Side-chain swaps in a nanobody designed against ADP-ribosylation/crystallin J1

The target is bacterial ADP-ribosylation/crystallin J1, or possibly one domain of it: MNTKTLYRPVGPRELKLIEESGWKAFPPRLPEQPIFYPVMNEEYAIQIARDWNVAASGSGFVTRFDVDAEFLIRYGEQVVGGNVHRELWVPAEELEEFNRHIVGSIEVTQSFFPSPEGAEQQSPGQATKERSPGEEVKDG

The starting nanobody, numbered sequentially rather than by an antibody scheme, is: QVQLQESGGGLVQAGGSLRLSCVASGRTLSDYIKVWFRQAPGKERKFVAAIKGGSKLYAESVKGRFTISRDNAKNTVHLQMNSLKPEDTAVYYCHSSRRYFRESYWGKGTQVTVSS

All structures and judgements of binding here come from computation, not experiment.

The first design makes two swaps in the binder's CDR3, S97R/R102K. Ser97 only grazes target Glu32 and Pro34, while Arg102 forms a salt bridge with target Glu32 and rests against Glu130. This form is predicted to perform far worse than the starting nanobody, which remains the incumbent (the best design so far). No reliable complex emerges, so contacts cannot explain the loss or assign it to either swap.

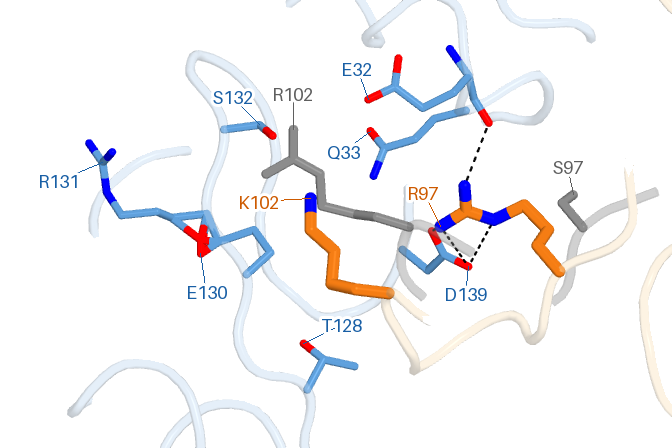
S97R/R102K near target Glu32, Gln33 and Glu130, with old side chains in gray, new ones in orange and target residues in blue. Throughout, dashed lines are the polar contacts of just the one model drawn; the description keeps to bonds found in a majority of the models.

A50S/F101W changes two binder residues that lie against tryptophans, Ala50 of CDR2 on target Trp89 and Phe101 of CDR3 on target Trp52. Should these swaps be made, recognition is expected to deteriorate. Both contacts persist, and Trp101 also reaches target Arg131. A hydroxyl beside the first ring or extra bulk beside the second may be unfavorable.

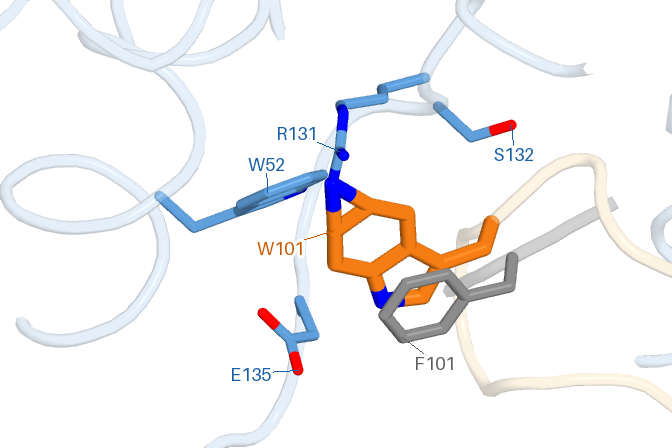
F101W beside target Trp52 and Arg131.

S55A removes a CDR2 hydroxyl from a residue that hydrogen-bonds to target Gln78 and touches Trp89. Against the incumbent, it likely loses on predicted binding. Ala55 contacts both residues without the hydrogen bond, and apparently offers nothing to make up for it.

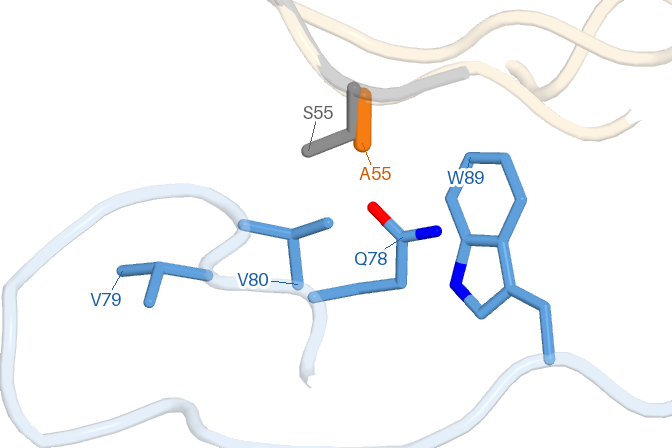
S55A among target Gln78, Val79, Val80 and Trp89.

L57R puts a charge in CDR2 where leucine lies across target Tyr75, Trp89 and Pro91. In the models, this variant is probably the stronger binder, and it becomes the incumbent. Arg57 keeps the two aromatic contacts and forms a salt bridge with target Glu94, suggesting that its long stem stands in for leucine while its tip finds polar partners. The nanobody also shifts, bringing its Ile33 onto target Tyr37 and separating its Arg102 from target Glu32, so the gain may not be purely local.

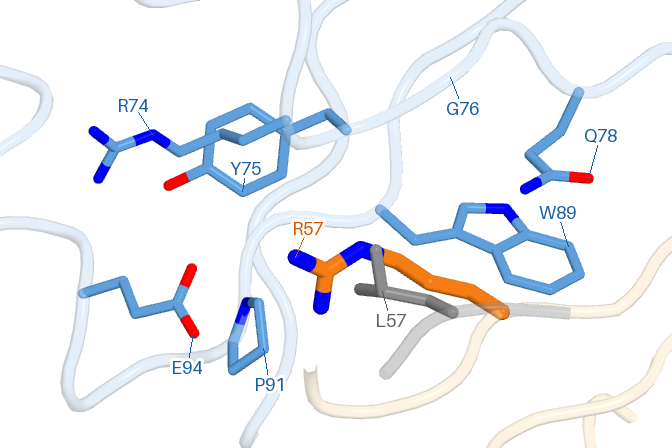
L57R with target Tyr75, Trp89, Pro91 and Glu94.

With Arg57 carried forward, D31K/S55V alters Asp31 of CDR1, which sits near the like charge of target Glu135, and Ser55, now hydrogen-bonded to both target Gln78 and the Val79 backbone. This form is predicted to perform far worse than the incumbent. Lys31 gains a salt bridge to Glu135, but Val55 makes neither hydrogen bond, and binder Lys56 loses its backbone bond to Gln78. Disturbance of CDR2 by the branched valine is a plausible cause, though the swaps are not separated.

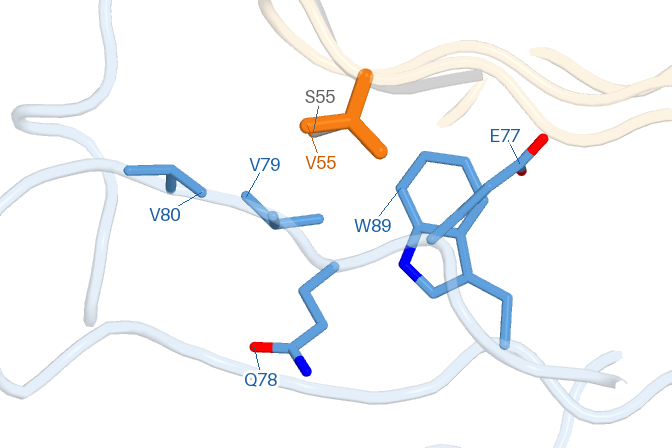
S55V beside target Gln78, Val79 and Trp89.

S55A is next made alone on the Arg57 background, removing the hydroxyl of the serine that bonds to target Gln78 and Val79. Recognition is expected to deteriorate sharply. Alanine still touches target Gln78 and Trp89, but both bonds vanish and the nanobody moves, pulling its Arg99 off target Val80. Position 55 may therefore help to seat the wider interface.

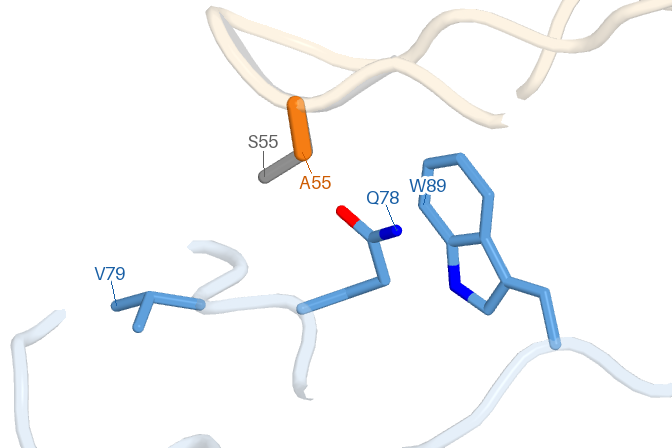
S55A with target Gln78, Val79 and Trp89.

I51F/K56Y introduces two aromatic rings into CDR2. Ile51 has only marginal contact with target Trp89, and Lys56 bonds to target Gln78 through its backbone. The pair likely loses to the incumbent on computed binding. Neither ring finds a new partner, while elsewhere binder Trp106 loses a hydrogen bond to target Pro31 and binder Arg102 gains a salt bridge to target Glu136. These mixed changes give no clear explanation.

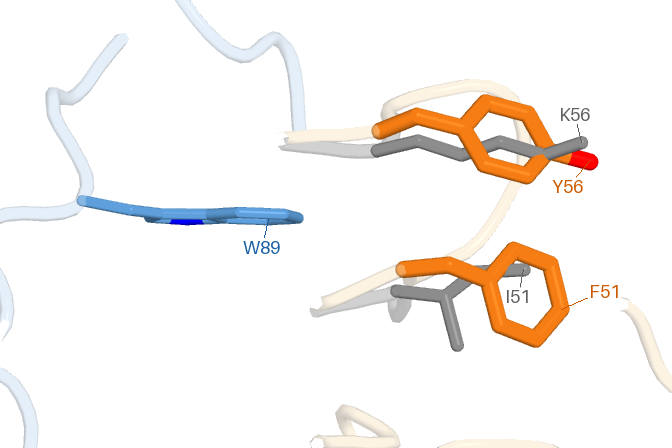
I51F/K56Y near target Trp89.

R57W replaces the binder arginine that leans on target Tyr75 and Trp89 and pairs with Glu94. Versus the incumbent, this variant is predicted to be much the weaker binder. It cannot be placed on the target with confidence. A rigid, bulky indole may fit poorly where a flexible chain with a charged tip is accommodated.

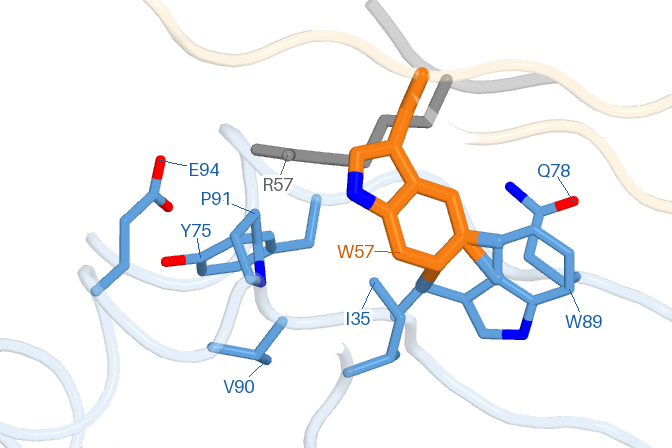
R57W with target Tyr75, Trp89, Pro91 and Glu94.

I33M/F101R changes Ile33 of CDR1, which contacts target Tyr37 and Trp89, and Phe101, which contacts target Trp52. This form is predicted to perform better than the incumbent, and both swaps are kept. Met33 retains both aromatic partners, while Arg101 stays on Trp52 and adds a hydrogen bond from its backbone to target Gln33. Binder Asp31 also no longer sits close to target Glu135. Methionine's flexibility, the new bond or a positive charge near an acidic stretch of the target could each contribute.

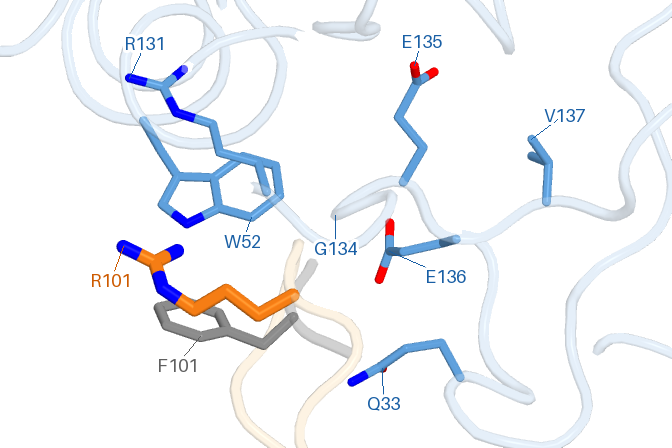
F101R among target Gln33, Trp52, Glu135 and Glu136.

K52Y/S104G acts on Lys52 of CDR2, which lies on target Val80 and Trp89, and Ser104 of CDR3, which touches target Glu32 and bonds to its backbone. With these swaps, recognition is expected to improve, and the design becomes the incumbent. Tyr52 covers the same two residues, Gly104 nearly lets go of Glu32, and binder Met33 gains target Ile35. A ring may suit this nonpolar patch better than lysine, or glycine may relax CDR3. Binder Arg57 loses its salt bridge to target Glu94, so that pairing appears dispensable.

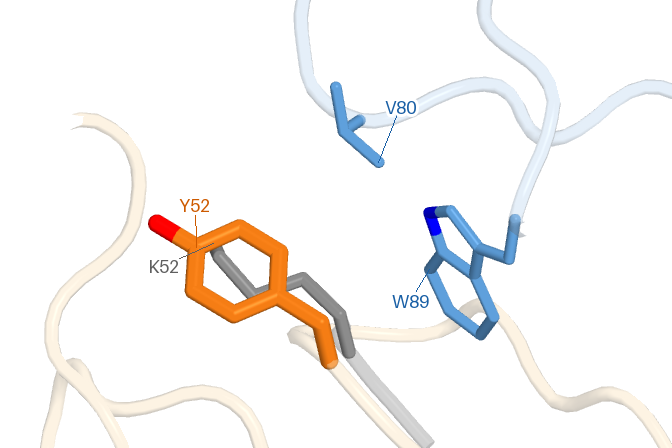
K52Y against target Val80 and Trp89.

R99F replaces a CDR3 arginine that contacts target Tyr37 and Val80, hydrogen-bonds to Tyr44 and forms a salt bridge with Glu87. Against the incumbent, it likely loses on modelled binding. Phe99 touches Tyr37, Val80 and Glu87 but makes neither polar interaction, which probably leaves the target's carboxylate poorly satisfied beside a nonpolar ring.

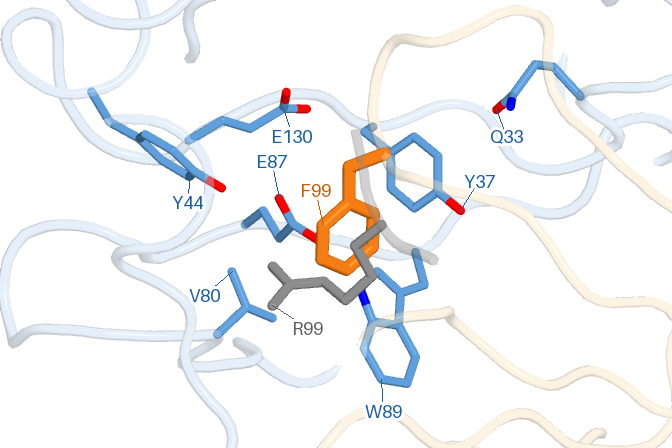
R99F among target Tyr37, Tyr44, Val80 and Glu87.

Y52L exchanges the binder ring on target Val80 and Trp89 for an aliphatic side chain. The variant is predicted to be about as good a binder as the incumbent, which keeps Tyr52. Leu52 reaches both partners, suggesting that nonpolar surface is sufficient here and aromaticity is optional.

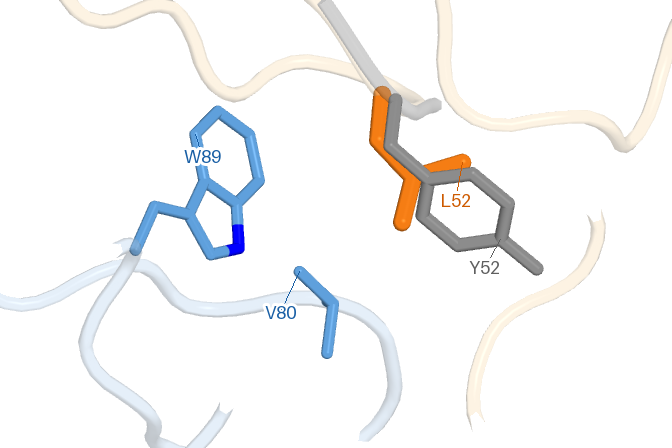
Y52L against target Val80 and Trp89.

Y100P alters a CDR3 tyrosine that hydrogen-bonds to target Tyr44 and Glu87, rests on Ile48 and bonds through its backbone to Glu136. This form is predicted to perform worse than the incumbent. Pro100 touches target Ile48 and Trp52 but makes none of those bonds, and binder Arg98 loses its backbone bond to target Gln33. Proline has neither a hydroxyl nor an amide hydrogen, and may also distort the loop.

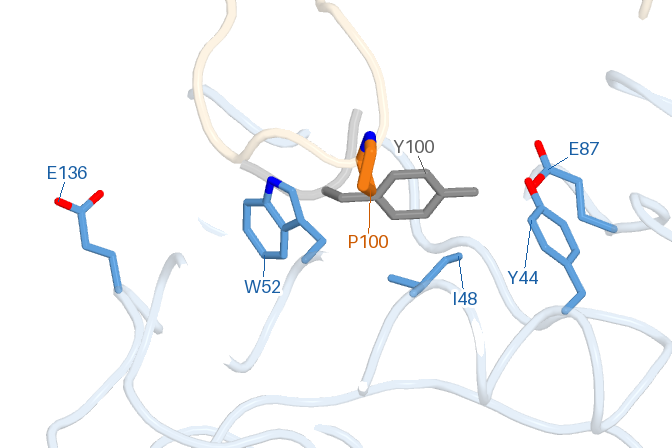
Y100P with target Tyr44, Ile48, Trp52, Glu87 and Glu136.

K56S/G104D changes binder Lys56, whose backbone bonds to target Gln78, and Gly104, which just brushes target Glu32. Should both be made, recognition is expected to deteriorate. Ser56 keeps the backbone bond, while Asp104 presses against Glu32 and binder His95 loses its bond to that residue's backbone. Bringing two acids together may be the cost, and the return of the salt bridge from binder Arg57 to target Glu94 does not rescue the design.

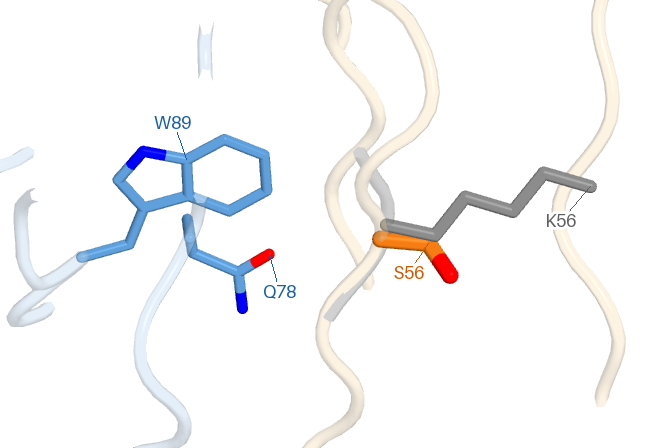
K56S near target Gln78 and Trp89.

S55D/Y100A replaces the binder serine bonded to target Gln78 and Val79, along with the tyrosine that engages target Tyr44, Ile48, Glu87 and Glu136. The pair likely loses to the incumbent on predicted binding, and by a wide margin. Asp55 keeps the Val79 bond but not the one to Gln78, and Ala100 only skims target Gln33 and Trp52. Losing the tyrosine's network probably matters, although the aspartate may share the responsibility.

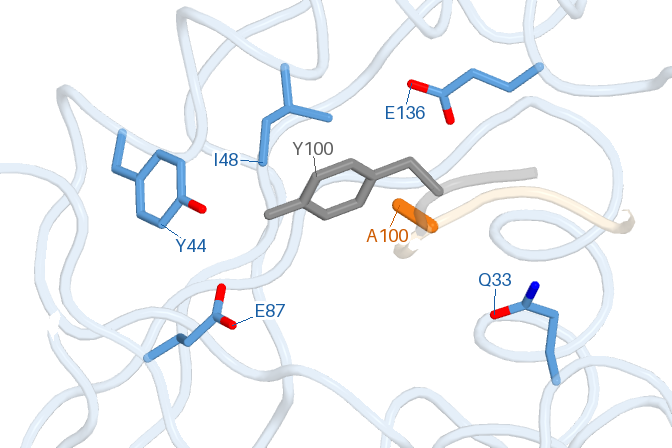
Y100A with target Tyr44, Ile48, Glu87 and Glu136.

S55P places proline in CDR2, where serine touches target Gln78 and Trp89 and hydrogen-bonds to Gln78 and Val79. In the models this variant is probably an equally good binder, and the incumbent stands. Pro55 lies against Gln78 and Trp89 with neither hydrogen bond, so those bonds are not indispensable. Its ring may compensate by holding the turn in a suitable shape, as alanine would not.

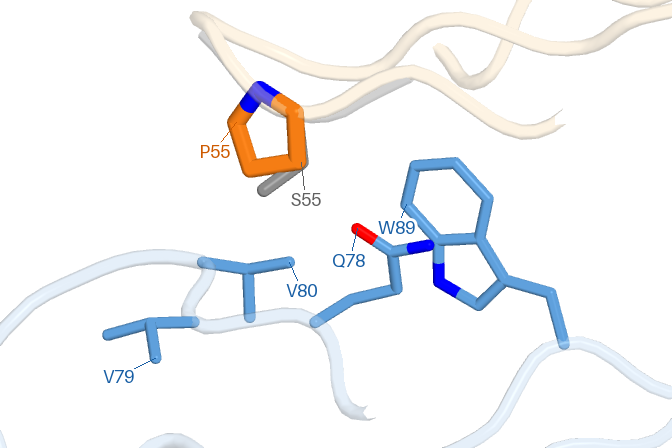
S55P among target Gln78, Val79, Val80 and Trp89.

K56Q/R57I alters binder Lys56, with its backbone bond to target Gln78, and Arg57, which now lies on target Tyr75 and Trp89 and bonds to the backbones of Arg74 and Trp89. Versus the incumbent, this variant is predicted to be the weaker binder. Ile57 retains only nonpolar contact with Trp89, Gln56 loses the backbone bond, and binder Ser55 loses its bond to target Val79. Isoleucine's shorter reach and lack of a polar tip are plausible causes, though its effect is not isolated.

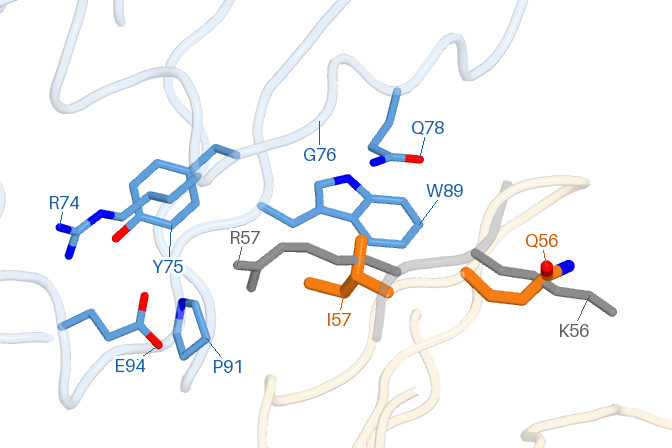
K56Q/R57I with target Arg74, Tyr75, Gln78 and Trp89.

The best design overall carries I33M/K52Y/L57R/F101R/S104G, has a confidently modelled interface and is predicted to bind far better than the starting nanobody: QVQLQESGGGLVQAGGSLRLSCVASGRTLSDYMKVWFRQAPGKERKFVAAIYGGSKRYAESVKGRFTISRDNAKNTVHLQMNSLKPEDTAVYYCHSSRRYRREGYWGKGTQVTVSS

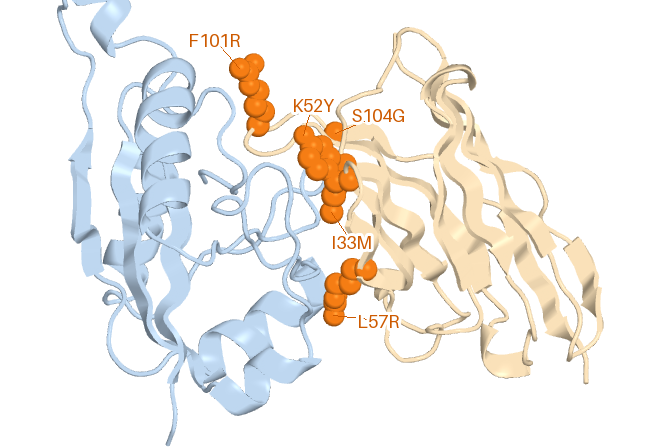
The whole final complex, with the target in pale blue, the binder in pale orange and side chains that differ from the start as orange spheres.

The predictions favor a binder that surrounds target Trp89 with nonpolar surface from positions 33, 50, 52, 55 and 57, while framework Phe37, Phe47 and Trp106 cover target Pro34, Ile35 and Pro91. Tyrosine and leucine serve about equally at binder position 52, as do serine and proline at 55. Position 57 does best with arginine, the only improvement traced to a single swap, probably because it both lies along aromatic rings and reaches polar partners. In CDR3, the models favor Arg99 and Tyr100 for their polar network with target Tyr44 and Glu87. Met33, Arg101 and Gly104 belong to the favored design, but each arrives with a second swap and cannot be credited alone.

The predictions disfavor alanine at binder position 55, tryptophan at 57, phenylalanine at 99 and proline at 100. Paired swaps argue less directly against valine or aspartate at 55, isoleucine at 57, alanine at 100, an acid at 104 beside target Glu32, and the combinations S97R/R102K, A50S/F101W and I51F/K56Y.